A phenylalanine at the end of a helix, just after a run of three basic residues, marks this site on a helix-turn-helix transcriptional regulator from Pseudomonadota. The binder is an antibody Fv, with its heavy chain (HC) and light chain (LC) each numbered sequentially. Every structure and outcome here is a computational prediction, and none comes from an experiment.

Target: MFEQAGTTFTEFVLEQRLLQARKLLGDPRARTRKISDIAHSSGFSDLSYFNRAFRKRFGATPSELREA

Starting design: VH: QVQLVQSGAEVKKTGSSVKVSCKASGYNFNELNIHWVRQAPGQALEWMGHFLLLFNHIKYNDKFKGRVTLTVDRSMSTAYMELSSLRSEDTAMYYCKTGNVDLDYWGQGTMVTVSS VL: DIVMTQSPDSLAVSLGERATINCKSSQSLFSSDEKINILTWYQQKPGQPPKLLIYWASNRVSGVPDRFSGSGSGTDFTLTISSLQAEDVAVYYCQNTLRSPYTFGQGTKVEIK

Structure prediction before any mutation:
Amino acid sequence: MFEQAGTTFTEFVLEQRLLQARKLLGDPRARTRKISDIAHSSGFSDLSYFNRAFRKRFGATPSELREA
Amino acid sequence: QVQLVQSGAEVKKTGSSVKVSCKASGYNFNELNIHWVRQAPGQALEWMGHFLLLFNHIKYNDKFKGRVTLTVDRSMSTAYMELSSLRSEDTAMYYCKTGNVDLDYWGQGTMVTVSS
Amino acid sequence: DIVMTQSPDSLAVSLGERATINCKSSQSLFSSDEKINILTWYQQKPGQPPKLLIYWASNRVSGVPDRFSGSGSGTDFTLTISSLQAEDVAVYYCQNTLRSPYTFGQGTKVEIK
């Protein structure tokens, strides 16, 4: 259930966008896609916000995970 | 809420190895970031390495020159830190902790004492 | 490695007065990808693991009293306790959380004067 509906709706959308981005990063067919393209495909317009949100959720930026 | 429970205190001789366990509960283990941090008596904290379980991503502090090995047992929701070729300087409290930016859960610590 | 240097090593502050702890890093902690400073502050009391206070230089964790605040950028950071309470007696650590190895400062012990 959404926590107090109004505030948790934004959190729910963010979670879905982050899960989509993670899915694309793990896809072998998407390995050569630019991080900015993955962010935009997942519904993010601001790349720095995407990188912060991704690190907060998953513990590293998309770029850091690719360099490993 | 997340809980991290570590194995008990260890007394070891120089040249041997120690393996500390860290059992997690209260969260999906496979989505945790587990960091290992130690603190020698009266000294500052020292980061040893991390295991990002979702990505199977492991990173070590090169200071330990390959003496640290981080592993997990996903079926038991347990992370392990093994430190080999023990020296007296490795005497410390060893902690596992969650590594998420604003998620602050620590194990209770495992005291490892190394003597000749 | 990024070296983290705290000052002072210890300070004594009267109850209700301001305590100020400085942390300097040998390299900038500003993340260009994230456009923030990635520095973390902890409180540690004797016999306990550290407790997270501040992340990303200035973001207070939920449940941490408002008297704790973090500020600074680049290589110079400050933790401020605006009105010291008895329960704030502890050792405080800053940590580089920008990139590995995630090094800590040497700690600052805060005592009541």

At the start, HC CDR-H2 covers target R22, F58 and L65, and HC E31 forms a salt bridge with target R57. CDR-H3 and the LC loops meet the basic helix bearing target R52, R55 and K56. Each round mutates the parent sequence, the best design so far, and is compared with it.

## Round 1

HC L54V + HC D102E + LC I36A changes three contacting residues. HC L54 rests against target R22 and F58, HC D102 pairs with target K56, and LC I36 lies against target R52. The variant scores below the parent sequence and is dropped. No reliable pose emerges, so the cause could be a shortened hydrophobic side chain, the lengthened acid, or both.

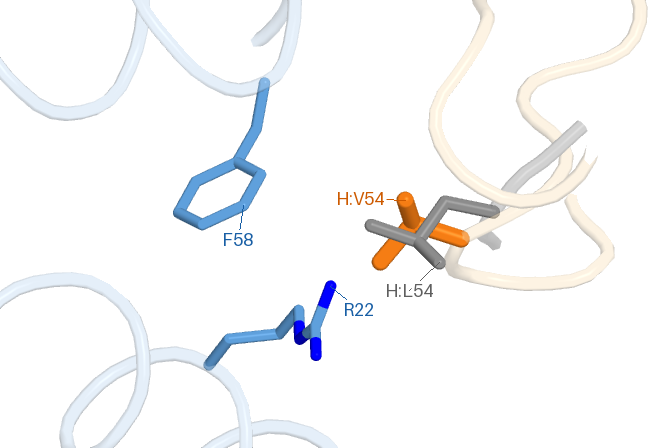
HC L54V is shown beside target R22 and F58, with the old side chain gray, the new one orange and target residues blue. Only one of the repeated predictions is pictured each time, with dashes for its possible hydrogen bonds; a bond that most other predictions lack is treated as absent in the text.

## Round 2

In HC N33E + HC L52Q + LC E34H, the first mutation removes an asparagine that hydrogen-bonds to the backbone of target F58. HC L52 only grazes target A60 and L65, while LC E34 lies along target N51, R52 and T61 and forms a salt bridge with R55. Computed binding goes down sharply, and the complex cannot be placed with confidence. Losing the hydrogen bond and salt bridge together is a plausible cause.

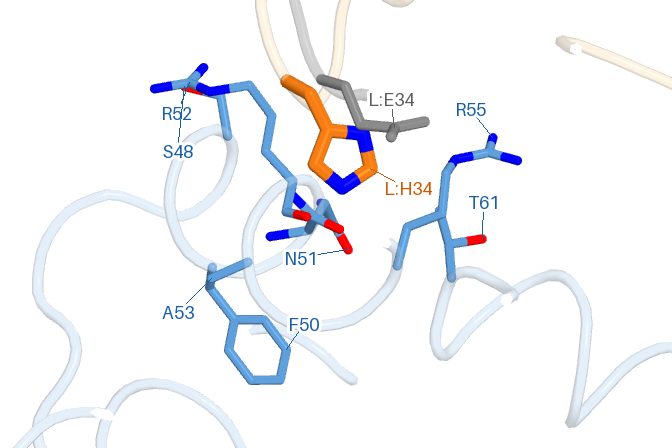
LC E34H is laid onto the earlier pose near target N51, R52, R55 and T61.

## Round 3

Next comes HC L54M + HC N100Q + LC K35S. HC L54 contacts target R22 and F58, HC N100 brushes target K56 and R57, and LC K35 leans on target S48. The result is level with the parent sequence, which stays. Methionine keeps leucine's partners, glutamine remains peripheral, and serine largely lets go of target S48. A new backbone hydrogen bond from LC D33 to that residue may compensate.

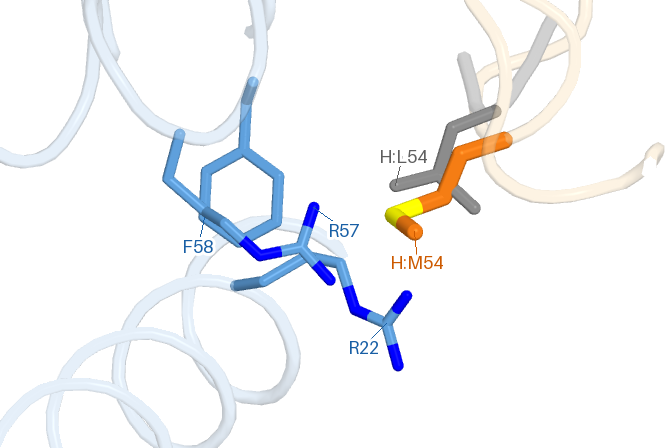
HC L54M is shown with target R22, R57 and F58.

## Round 4

HC L54V alone shortens the side chain facing target R22 and F58. Computed binding is essentially unchanged, and the leucine is retained. Valine reaches both residues, so the loss in round 1 probably involves HC D102E or LC I36A.

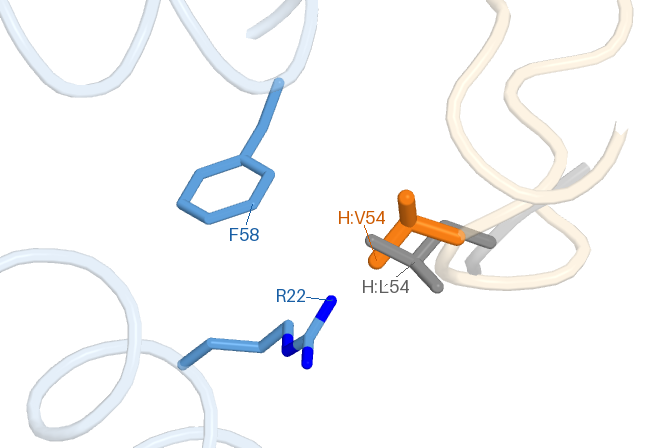
HC L54V is shown with target R22 and F58.

## Round 5

LC K35Q removes the charge from the CDR-L1 residue lying against target S48. It scores about the same as the parent sequence and is not adopted. Glutamine keeps the contact, suggesting, with round 3, that the lysine's charge matters little.

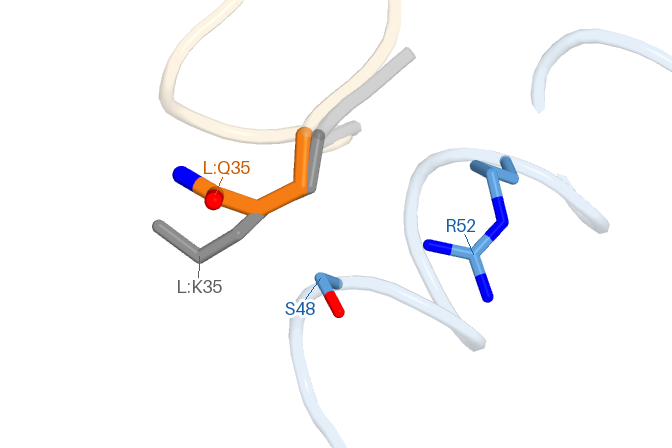
LC K35Q is shown with target S48 and R52.

## Round 6

HC N33L + LC I36R replaces the hydrogen-bond partner of the target F58 backbone and the isoleucine against target R52. This pair scores far below the parent sequence, with no dependable pose. Leucine's side chain cannot hydrogen-bond, and arginine would bring positive charge to a basic helix. Either could be responsible.

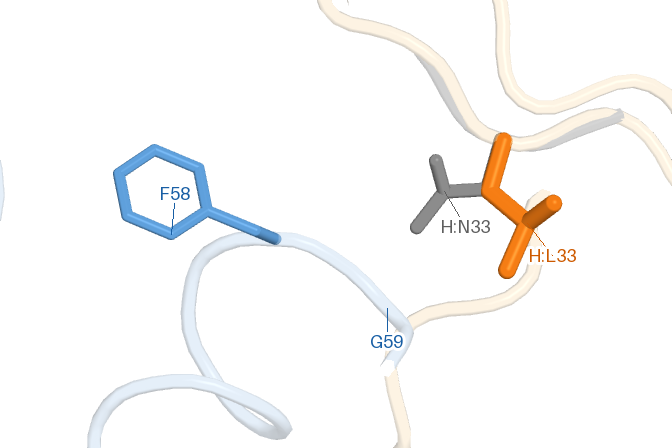
HC N33L is laid onto the earlier pose beside target F58 and G59.

## Round 7

HC L54F + HC F55L + LC E34H swaps two CDR-H2 side chains and replaces the acid paired with target R55. HC L54 touches target R22 and F58, and HC F55 touches those plus target F54 and L65. Computed binding goes down.

The pose shifts: HC F54 trades target R22 for L19, HC L55 loses target F54, and HC N33 gives up its hydrogen bond. LC H34 bonds to the backbone of target N51 but makes no salt bridge. The missing charge pair and the rearranged packing may both contribute.

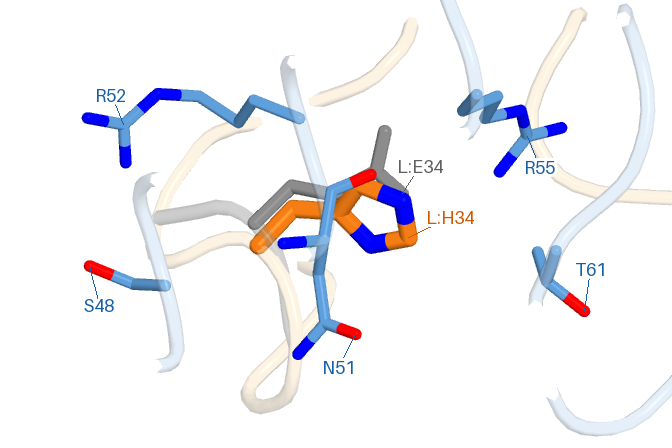
LC E34H is shown with target N51, R52, R55 and T61.

## Round 8

HC D102W puts a large aromatic in place of the CDR-H3 aspartate paired with target K56. The mutant scores below the parent sequence. Tryptophan still touches the lysine, but the salt bridge is gone and neighboring HC V101 loses target R55. A small acid appears to suit this spot better than bulk.

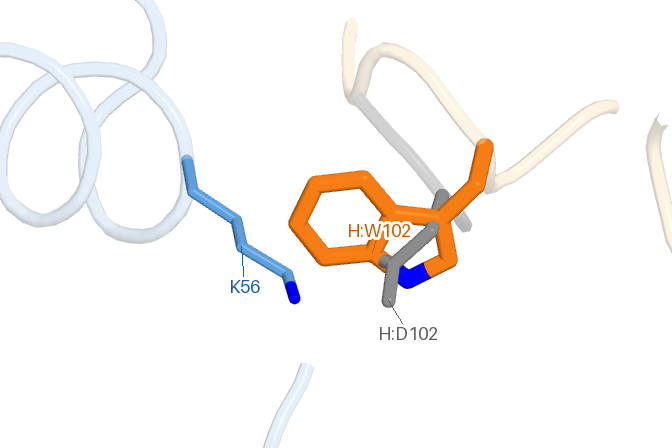
HC D102W is shown with target K56.

## Round 9

HC L54Y introduces a ring and a hydroxyl where leucine meets target R22 and F58. Computed binding goes up, and this becomes the parent sequence. Tyrosine lies against target R22 and leaves F58. Its polar-tipped ring may suit arginine better than the aliphatic side chains tried here. LC I38 also reaches target R55, but it does so in rounds 3 and 5 without benefit.

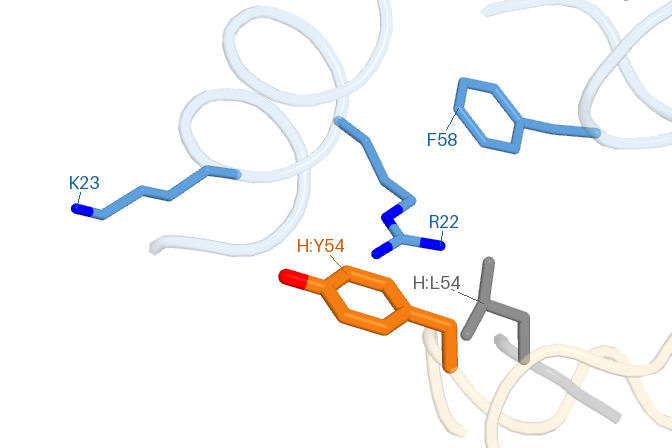
HC L54Y is shown with target R22, K23 and F58.

## Round 10

HC Y54Q + HC L103V + LC S32D replaces the tyrosine against target R22 and two residues with no steady target contact. The combination scores above the parent sequence, and all three mutations carry forward.

HC Q54 hydrogen-bonds to target R22 and regains F58, while HC N100 bonds to the backbone of target K56. Some contacts lapse, including a salt bridge between HC E31 and target R22. Glutamine offers the most direct explanation, although HC V103 and LC D32, still out of steady contact, could help through loop shape or overall charge.

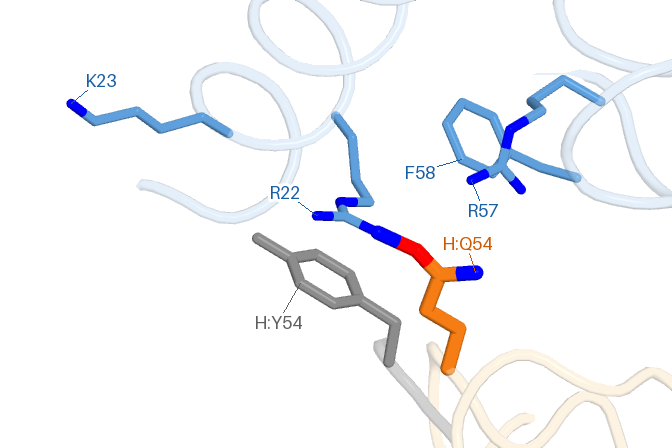
HC Y54Q is shown with target R22, K23, R57 and F58.

## Round 11

HC H57F + LC I36V alters the histidine now resting on target L65 and trims the isoleucine against target R52. Again computed binding goes up, making this the parent sequence. Phenylalanine settles against target A68, and valine keeps target R52. HC N100 gains contact with target G59, and LC D33 with target N51. A nonpolar ring may suit the target's C-terminal end, but neither mutation is tested alone.

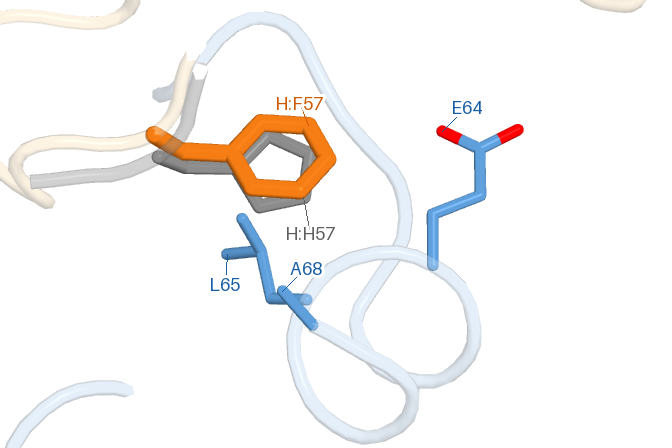
HC H57F is shown with target E64, L65 and A68.

## Round 12

HC N33M + LC D33N changes an asparagine that now only skims target G59 and an aspartate that touches target N51 and shares a backbone hydrogen bond with it. The variant scores far below the parent sequence, and its pose is uncertain. Such contacts hardly explain so large a loss. Methionine may crowd the target's turn, or the LC charge may matter near the basic helix.

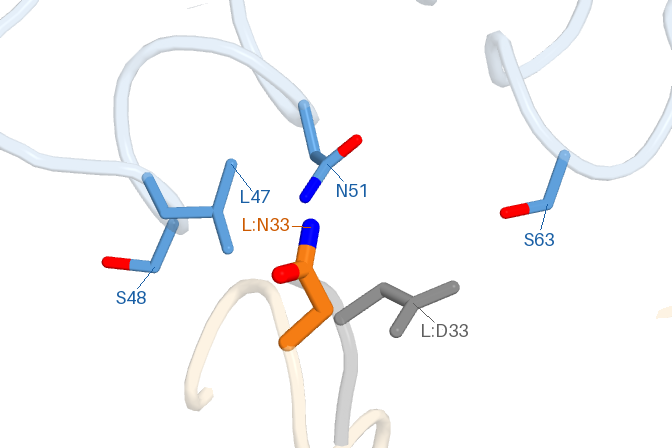
LC D33N is laid onto the earlier pose near target L47, S48, N51 and S63.

## Round 13

HC L52R + HC F57K adds two positive charges to CDR-H2. HC L52 lightly touches target F58, G59, A60 and L65, and HC F57 contacts target A68. Computed binding goes down steeply, even though arginine forms a salt bridge with target E64 and lysine still reaches A68. One new ion pair apparently cannot repay the cost of placing charges against a largely nonpolar patch.

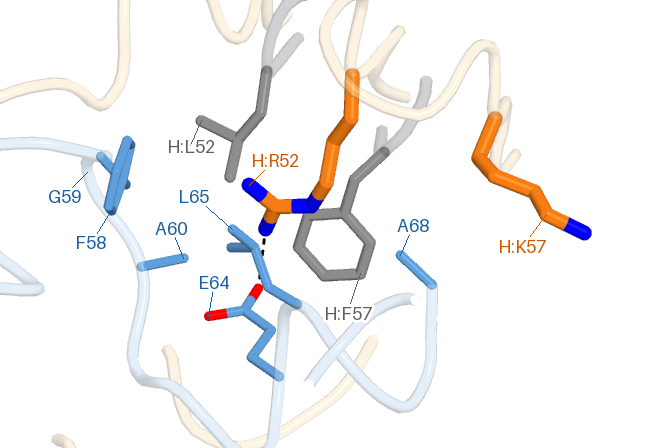
HC L52R + HC F57K is shown with target F58, A60, E64, L65 and A68.

## Round 14

HC L52D + HC F55R + HC F57L reworks the same region, including the central phenylalanine against target R22, F58 and L65. It scores far below the parent sequence and yields no trustworthy pose. Two rings are lost and two charges enter, probably disrupting the hydrophobic contact.

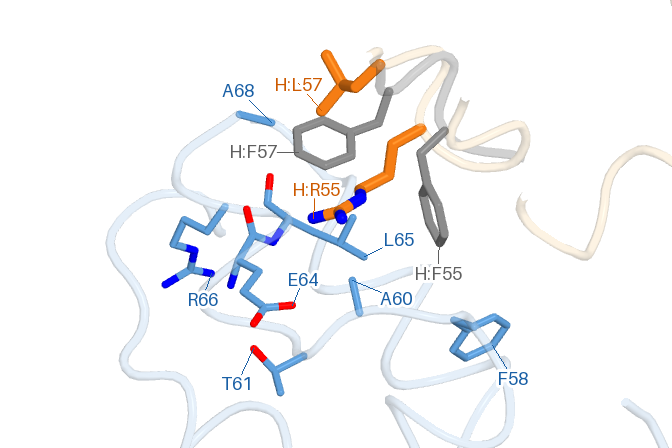
HC F55R + HC F57L is laid onto the earlier pose near target F58, L65 and A68.

## Round 15

HC Y27H + HC N33L changes two CDR-H1 residues that make only glancing contact, with target R57 and G59 respectively. Computed binding goes down a long way, leaving no credible pose. The contacts do not explain this. However, every variant replacing HC N33 fares much worse, hinting at a role in fit or loop shape, though it is never mutated alone.

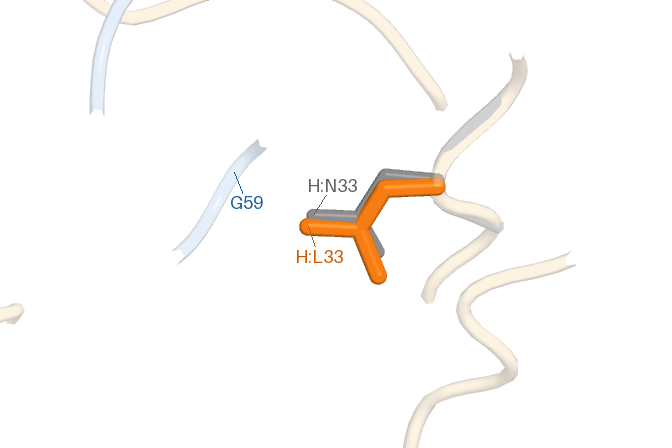
HC N33L is laid onto the earlier pose beside target G59.

## Round 16

HC Y27R + HC V101E + LC E34K alters the tyrosine near target R57, the valine against target R55 and K56, and the glutamate paired with target R55. The variant scores far below the parent sequence, and no pose can be assigned with confidence. Reversing the LC charge probably turns attraction into repulsion, though both HC mutations may add to the loss.

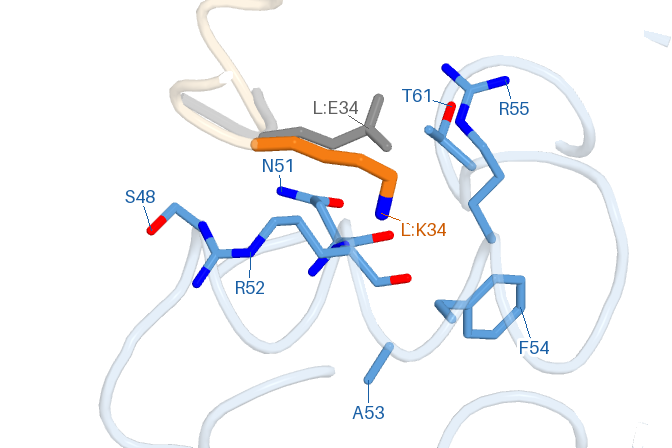
LC E34K is laid onto the earlier pose near target N51, R52, R55 and T61.

## What the target favors

The best design comes from round 11 and carries HC L54Q + HC H57F + HC L103V + LC S32D + LC I36V. It scores far above the starting design, with a confidently predicted interface.

Final design: VH: QVQLVQSGAEVKKTGSSVKVSCKASGYNFNELNIHWVRQAPGQALEWMGHFLLQFNFIKYNDKFKGRVTLTVDRSMSTAYMELSSLRSEDTAMYYCKTGNVDVDYWGQGTMVTVSS VL: DIVMTQSPDSLAVSLGERATINCKSSQSLFSDDEKVNILTWYQQKPGQPPKLLIYWASNRVSGVPDRFSGSGSGTDFTLTISSLQAEDVAVYYCQNTLRSPYTFGQGTKVEIK

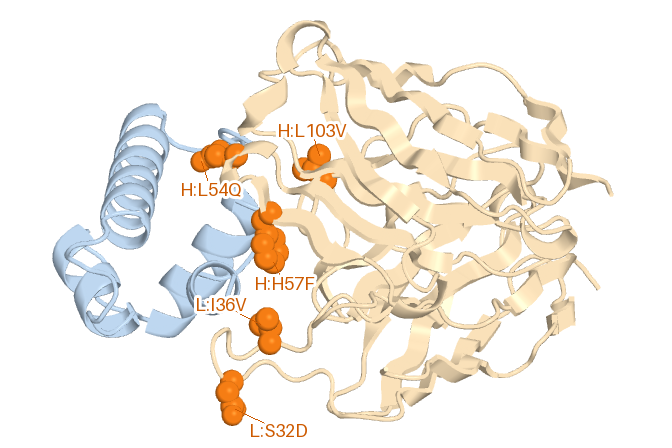
The final complex shows the target in pale blue, the binder in pale orange and side chains changed from the start as orange spheres.

Along the basic helix, the predictions favor acids: LC E34 for target R55, HC D102 for target K56 and HC E31 for target R57. Nonpolar HC V101, LC V36 and LC W56 lie against the long basic side chains, while HC N100 hydrogen-bonds to the target backbone. LC position 35 is tolerant.

Around target F58, L65 and A68, they favor hydrophobic residues, with phenylalanine at HC positions 55 and 57. HC position 54 accepts several side chains, but the best design has a glutamine that hydrogen-bonds to target R22.

The predictions argue against removing the interface acids, adding positive charge near the basic helix, placing charges on the nonpolar face of CDR-H2, or enlarging HC N33. Most of these cautions rest on combined mutations, so they apply more firmly to regions than to single residues.